The starting design is a 121-residue nanobody (VHH) modelled against a HigA family addiction module antidote protein from Pseudomonadota. It sits on a largely helical patch of the target, using CDR3, CDR2 and part of its framework.

Target sequence: MSKSQTTTKGHLTTRTVRRIRPHPGEVLREECLLPLGMSARQLAQILGVPHNRISDLAREKRAMTADTALRLAQHLGTTAQFWLNLQTSHDLSKAEAATDYSRIPRRAA

Starting binder sequence: DVQLVESGGGLVQPGGSLRLSCAASGFTISSYSMGWFRQAPGKEREFIGAISPSGSNTYYEVSEKGRFTISRDNSKNTLYLQMNSLRPEDTAVYYCAAAKLLYSLFKAEYWGQGTLVTVSS

In silico complex, binder last:
Amino acid sequence: MSKSQTTTKGHLTTRTVRRIRPHPGEVLREECLLPLGMSARQLAQILGVPHNRISDLAREKRAMTADTALRLAQHLGTTAQFWLNLQTSHDLSKAEAATDYSRIPRRAA
Amino acid sequence: DVQLVESGGGLVQPGGSLRLSCAASGFTISSYSMGWFRQAPGKEREFIGAISPSGSNTYYEVSEKGRFTISRDNSKNTLYLQMNSLRPEDTAVYYCAAAKLLYSLFKAEYWGQGTLVTVSS
């Protein structure tokens, strides 16, 4: 409870415990593949995509794309936007951890 | 016997804050992923965010930009949504949901009846 979740390069505050938001591959592994007892290869066959698209995504070596998100949404019953938002959250948090964008001047309204 | 009941909604001015609660009865939330959704008049229900059974992981819709914080207190069997910097576009009925798996929240077995949040000047 008392442990700070603030990182050295990131947000002034975090909402739970992390500065960098999870890659969609982590969510795919931990919330889908593992609980279903399903391999990345099996999922790729179901989705009709090359094996390495799903295995690289699950290993966080490939970004979530619209095509993959739409196929996952169809199979799992989520929205495609759910998967794309995970990618966007990950990318934004990672960028903000690496660079201070607040020094860019705000344009006058 | 199984219920999720949201509370804490109401009328608030733009820029204001509200904390919503979702109390569970008839089951223990500690082994469930929990989520918040909302539905504005004439729009489809949209995902706000979710929290893992232990509370160690949260997932948020990007458009919220850190204004909303999801937390849970498993000892009180209750889920929370803290909403800050509220805007008129946040006006909606807010629902909580429970599912064993994160992705299953989109077709969750347990849903609350909703609490209305109105943000207007």
């Amino acid at each position: 409870m008392s442990k700070s979740q603030t990182t050295t390069k990131g947000h002034l505050t975090t909402r739970t415990v992390r500065r960098i938001r999870p890659h969609p591959g982590e969510v795919l592994r931990e919330e889908c593949l593992l609980p279903l007892g399903m391999s990345a290869r099996q999922l790729a066959q179901i989705l009709g995509v090359p094996h390495n698209r799903i295995s690289d995504l699950a290993r966080e070596k490939r970004a979530m794309t619209a095509d993959t998100a739409l196929r996952l949404a169809q199979h799992l019953g989520t929205t495609a936007q759910f998967w794309l938002n995970l990618q966007t959250s990950h990318d934004l948090s990672k960028a903000e951890a690496a660079t201070d964008y607040s020094r860019i001047p705000r344009r006058a309204a | 016997d199984v219920q999720l009941v949201e509370s804490g909604g109401g009328l608030v001015q733009p820029g204001g804050s509200l904390r919503l609660s979702c109390a569970a009865s008839g089951f223990t939330i500690s082994s469930y992923s929990m989520g918040w959704f909302r539905q504005a008049p004439g729009k489809e229900r949209e995902f706000i965010g979710a929290i893992s059974p232990s509370g160690s992981n949260t997932y948020y819709e990007v458009s919220e930009k850190g204004r909303f914080t999801i937390s849970r207190d498993n000892s009180k069997n209750t889920l929370y949504l803290q909403m800050n910097s509220l805007r008129p576009e946040d006006t909606a009925v807010y629902y909580c949901a429970a599912a064993k798996l994160l992705y299953s929240l989109f077709k969750a077995e347990y849903w609350g009846q909703g609490t209305l949040v109105t943000v207007s000047s």

The structures and the effects of all swaps are computed, with none measured in the laboratory. Residues are numbered sequentially along each chain, not by an antibody convention.

In the binder's CDR3, L101 rests on target P35, L102 on E31 and F82, Y103 on E31, C32 and L76, and F106 on T78, T79 and F82. From CDR2, Y59 meets target P22 and V27. In the framework, F47 touches target F82, E61 hydrogen-bonds to N85, and V62 lies against N85, T88 and S89. Each variant is made from, and compared with, the best binder so far, called the parent sequence.

The first swap, Y103V, replaces the CDR3 tyrosine that lies against target E31, C32 and L76. It is expected to enhance affinity and is carried forward. The binder shifts, V103 meets target C32, T78 and W83, and binder L101 now also reaches target L36. A compact, branched side chain probably lets the loop settle more closely on this mostly nonpolar patch.

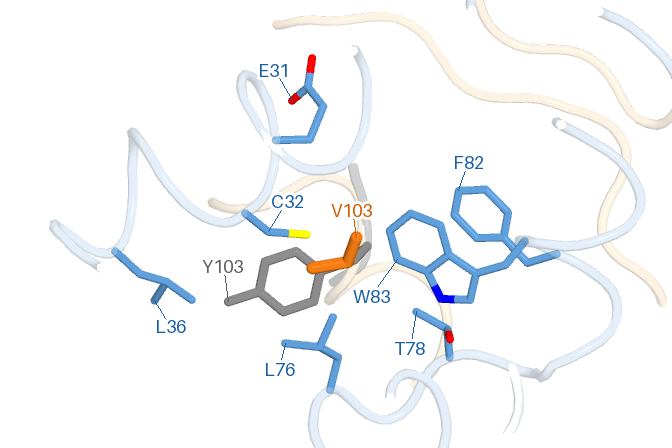
Y103V is shown with the old side chain in gray, the new one in orange, and target residues including C32, T78 and W83 in blue. The close-ups each come from a single predicted structure, whose polar contacts are dashed; a bond that most other predictions lack is treated as absent in the text.

V103A trims that valine, which touches target C32, T78 and W83, to a methyl group. The variant ranks far worse. The model cannot place it reliably, which suggests that alanine is too small to fill the space valine occupies.

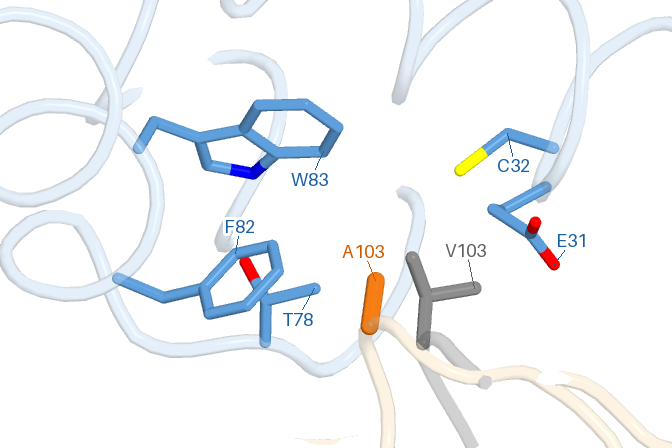
V103A is shown with target C32, T78 and W83.

Next door, L102Q puts an amide in place of the leucine resting on target E31 and F82. By the model, this variant is much less likely to bind. No dependable arrangement of the complex emerges, perhaps because a polar group is costly to bury where the leucine sits.

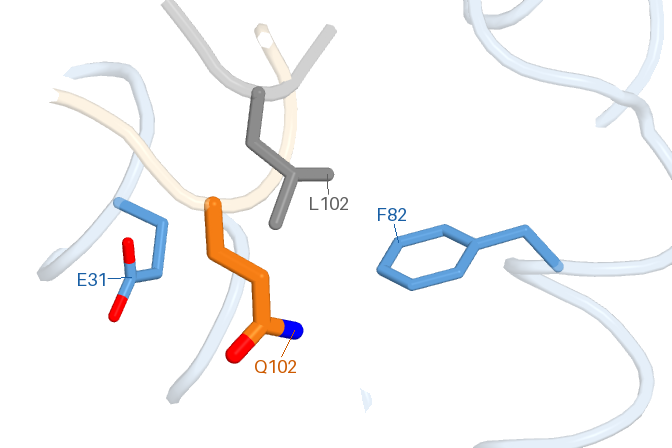
L102Q appears beside target E31 and F82.

V103Y and S104R come together, restoring tyrosine where valine meets target C32, T78 and W83, and replacing a CDR3 serine that has no consistent target contact. The pair is expected to reduce affinity. Y103 returns to target E31, C32 and L76, while R104 finds no regular partner. As the binder moves, its L101 loses target L36 and its Y59 loses the packing and hydrogen bond it makes with target E31 in the parent sequence. The earlier result at 103 makes tyrosine the likely cause, though arginine may contribute.

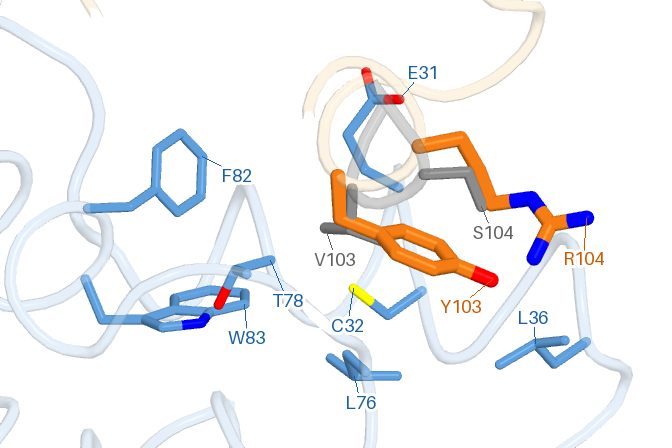
V103Y and S104R are shown with target E31, C32, L36 and L76.

In CDR2, T58E replaces a threonine that forms a backbone hydrogen bond to target R21. The ranking is essentially unchanged, and threonine stays. The binder shifts and E58 only grazes R21, so the opposite charges apparently do not form a useful pair.

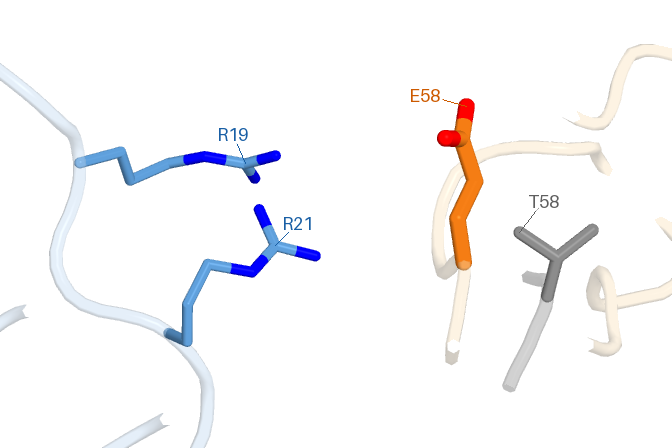
T58E is drawn with target R19 and R21.

F106W enlarges the CDR3 ring that lies on target T78, T79 and F82. The variant is a better predicted binder and becomes the parent sequence. Tryptophan keeps the same partners, and a change in seating brings binder V103 against target E31. The broader ring plausibly covers more of the surface where the target's loop joins a helix.

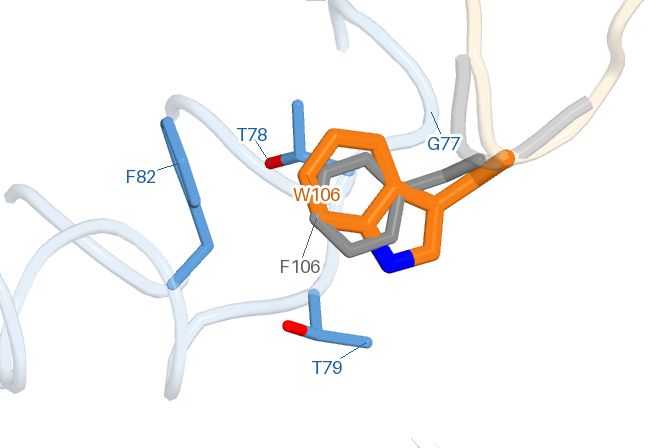
F106W is shown with target G77, T78, T79 and F82.

K107R exchanges one positive CDR3 residue for another, at a site with no lasting target contact. Predicted affinity holds level, and the swap is not kept. R107 brushes target G77 and binder W106 now rests on that glycine, but these additions seem too marginal to matter.

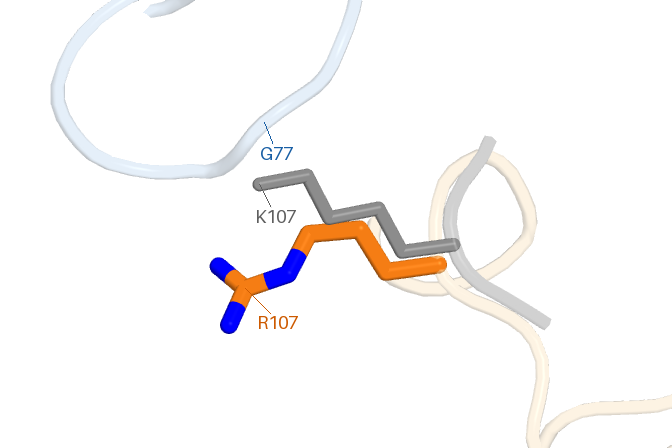
K107R appears with target G77.

L102N gives a short polar side chain to the binder position that contacts target E31 and F82. A large reduction in affinity is expected. As with glutamine, the model finds no trustworthy placement. Because asparagine is fairly close to leucine in shape, the loss of nonpolar character is the likely problem.

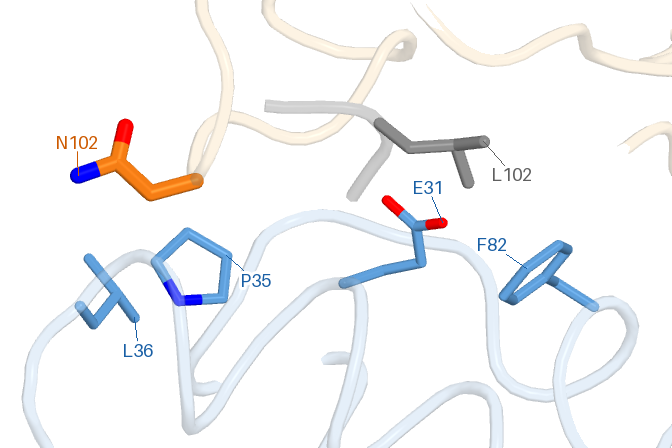
The L102N variant is laid onto the earlier design's pose, with target E31, P35, L36 and F82.

S104M lengthens the CDR3 serine that has no regular partner on the target. The variant ranks about the same, so the parent sequence stands. Methionine only skims target L36, probably burying too little surface to make a difference.

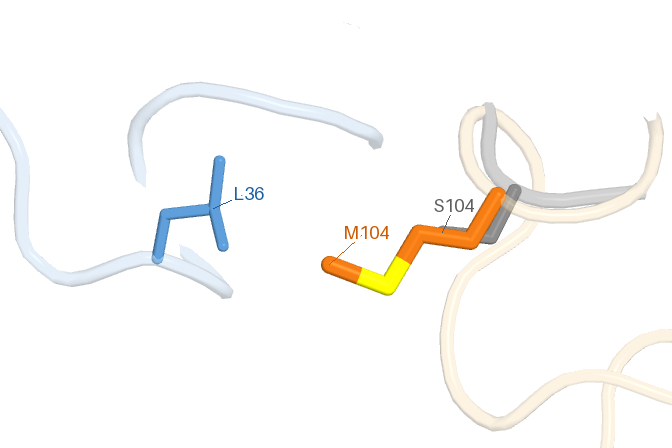
S104M is drawn with target L36.

Y59E replaces the CDR2 tyrosine that lies against target V27 and E31 and hydrogen-bonds to the latter. The result is a poorer predicted binder. E59 forms a salt bridge with target R21, binder T58 gains a backbone hydrogen bond to the same arginine, and binder W106 reaches target G77, while framework V62 loses target N85. The new ion pair apparently cannot repay the loss of the ring's packing and its hydrogen bond.

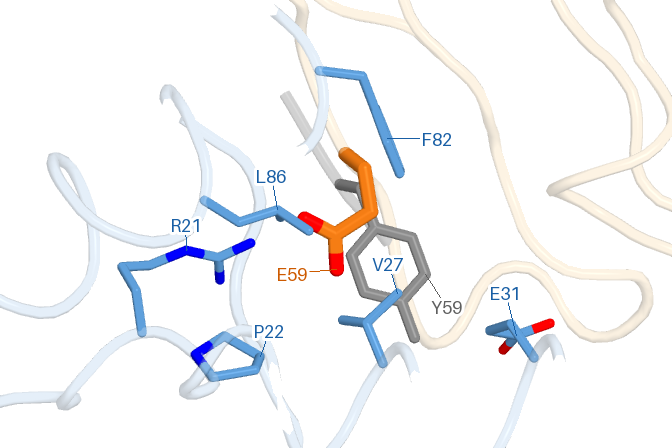
Y59E is shown with target R21, V27 and E31.

The next variant combines Y59D, at the tyrosine touching target V27 and E31, with L102M, at the leucine touching target E31 and F82. It ranks far below the parent sequence. Its position on the target is too uncertain for contacts to be read. Two interface residues change at once, so the loss cannot be assigned to either.

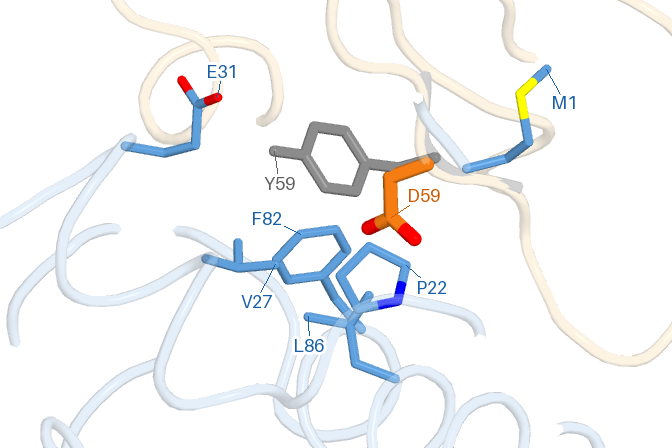
Y59D is shown with the variant laid onto the earlier design's pose, near target P22, V27 and E31.

L102Y sets an aromatic ring where leucine meets target E31 and F82. The model rates binding as far less likely and offers no reliable geometry for the complex. Tyrosine may be too bulky, or its hydroxyl unwelcome. Together with the amide swaps, this suggests a site that selects for both moderate size and nonpolar character.

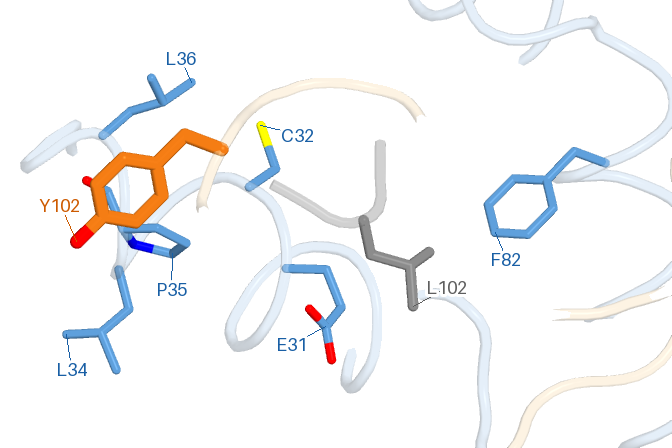
The L102Y variant is superimposed on the earlier design's pose, with target E31, C32, P35 and F82.

In CDR2, N57F replaces an asparagine in only glancing contact with target E31. This swap is expected to reduce affinity. F57 finds no stable partner, and the binder moves so that its Y59 gains target L86 but gives up its packing and hydrogen bond with E31. The cost therefore seems indirect, arising from a disturbance of the nearby tyrosine.

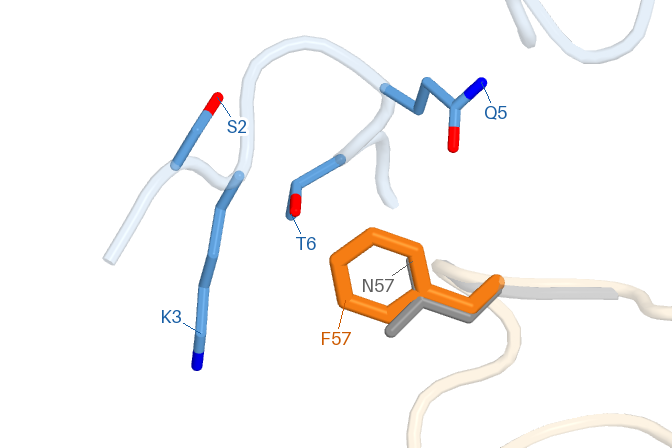
N57F is shown with the old binder laid onto the new pose, near target S2, K3, Q5 and T6.

S56I puts a branched nonpolar group on a CDR2 position that does not steadily engage the target. The variant is about as likely to bind as its parent, by the model, and is set aside. Although the binder shifts, isoleucine is no more engaged than serine, which probably explains the lack of effect.

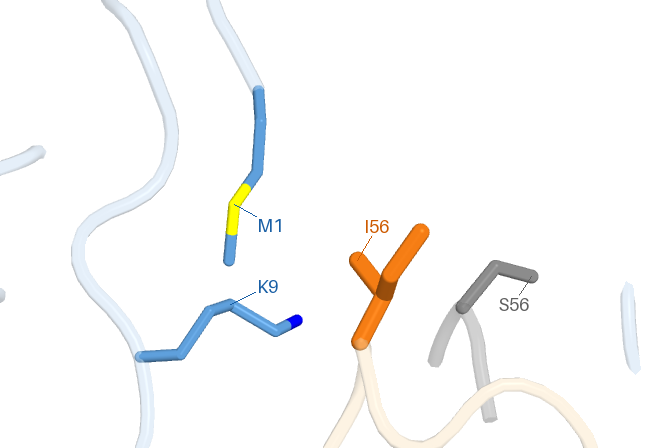
S56I appears with target M1 and K9.

Back in CDR3, L101N replaces the leucine that covers target P35 and L36. The variant ranks worse. N101 keeps P35 but loses L36, and binder Y59 no longer lies against target E31, although binder L102 gains a backbone hydrogen bond to it. An amide is presumably a poor match for the hydrocarbon surface of proline and leucine.

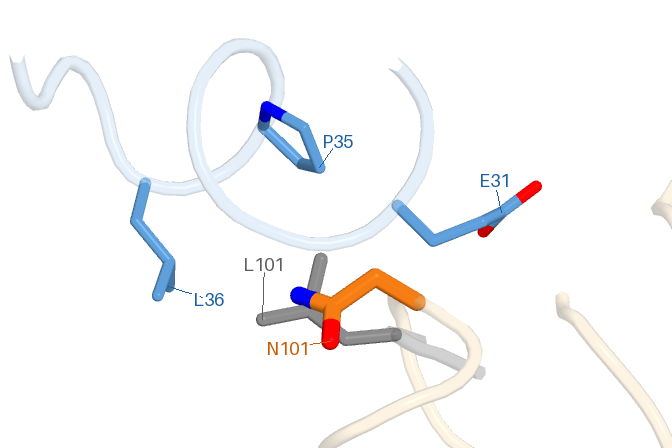
L101N is drawn with target E31, P35 and L36.

Y59R brings a positive charge to the binder site where tyrosine contacts target V27 and hydrogen-bonds to E31. It gives a much poorer predicted binder, one the model cannot seat with confidence. Arginine could in principle pair with E31, but all the charged replacements point toward a need for tyrosine's flat, neutral ring.

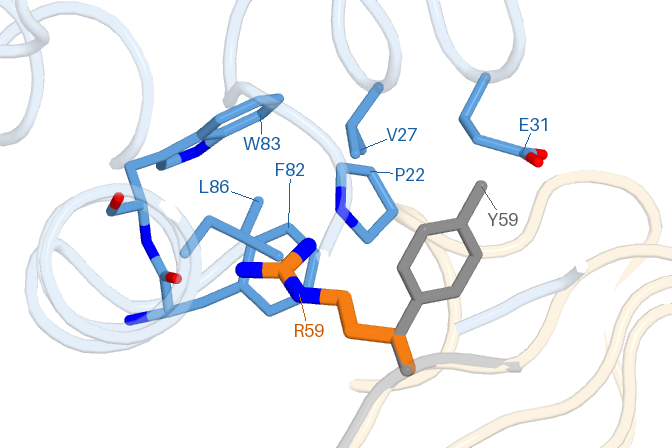
The Y59R variant is laid onto the earlier design's pose, with target V27, E31 and L86.

S56Y places a large aromatic residue at the CDR2 serine that lacks a consistent target contact. No appreciable change in affinity is expected, and serine is retained. The binder shifts and Y56 just brushes target S4, again suggesting a position outside the working interface.

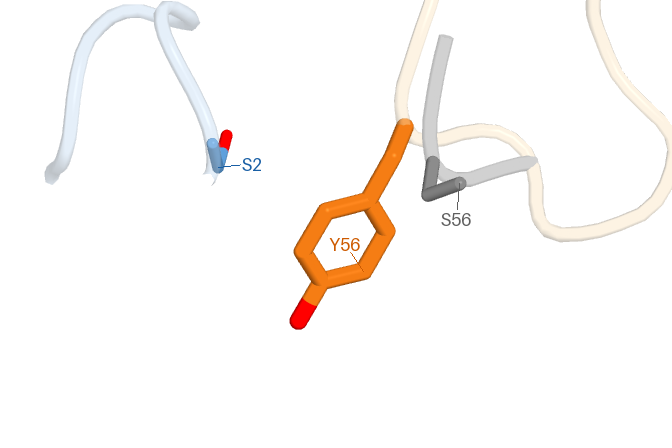
S56Y is shown with target S2.

L101M substitutes an unbranched side chain for the binder leucine on target P35 and L36. The variant ranks level with the parent sequence and is not adopted. Methionine keeps both contacts, consistent with a patch that accepts more than one nonpolar shape.

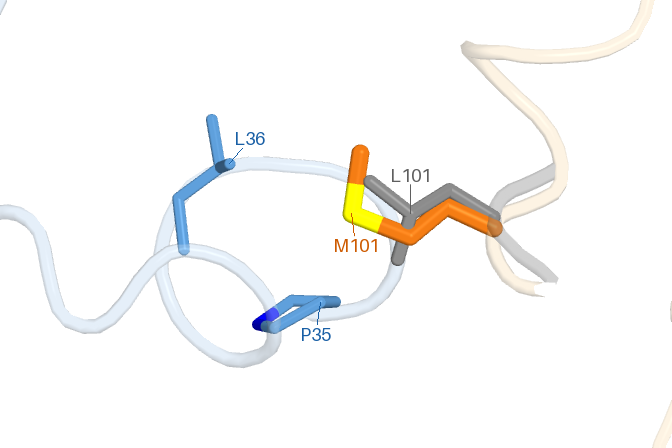
L101M appears with target P35 and L36.

L101I is paired with S104M, changing the leucine on target P35 and L36 along with the unengaged CDR3 serine. Together they are expected to enhance affinity, and both are kept. I101 holds the same partners, while M104 lightly touches target L76. The binder resettles: its V103 gains target C32 and loses T78, its W106 gains target G77, and its L102 loses target F82. Since S104M alone makes no clear difference, isoleucine's branching near the backbone may be what reseats the loop, but L101I is not tested alone and the swaps may cooperate.

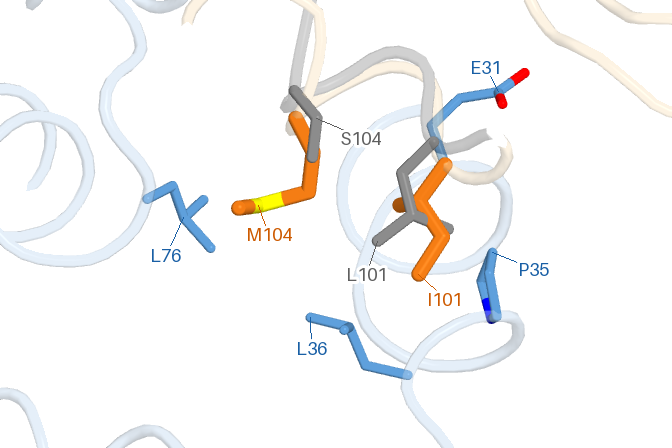
L101I and S104M are shown with target E31, P35, L36 and L76.

This last variant, carrying L101I, Y103V, S104M and F106W, is the best overall. It ranks far better than the starting design, and its interface is predicted with moderate confidence.

Final binder sequence: DVQLVESGGGLVQPGGSLRLSCAASGFTISSYSMGWFRQAPGKEREFIGAISPSGSNTYYEVSEKGRFTISRDNSKNTLYLQMNSLRPEDTAVYYCAAAKILVMLWKAEYWGQGTLVTVSS

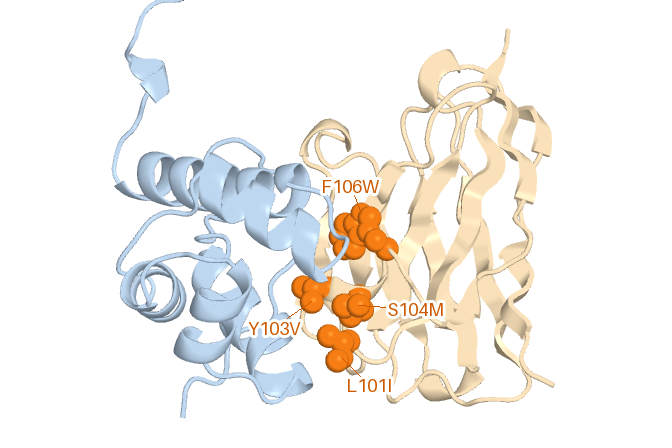
The whole final complex is shown with the target in pale blue, the binder in pale orange, and side chains that differ from the start as orange spheres.

Against this target, the predictions favor a nonpolar CDR3 with each side chain sized to its site. Binder position 101 needs a hydrophobic residue over target P35 and L36, with isoleucine ranking best when accompanied by M104. Position 102 favors leucine beside target E31. At 103, valine fits among target E31, C32, L76 and W83, outranking both tyrosine and alanine, and at 106 tryptophan covers target G77, T78 and F82. In CDR2, the favored residue at 59 is tyrosine, lying on target V27 and L86 and hydrogen-bonding to E31. The unvaried framework residues complete the interface, with F47 on target F82, and E61 and V62 at target N85.

The predictions argue against polar amides at binder positions 101 and 102, tyrosine at 102, alanine at 103, charge at 59, and a bulky ring at 57 that may unsettle Y59. Single swaps at 56, 58, 104 and 107 change little, so the modelled gains lie mainly in refining the shape of side chains that already meet the target.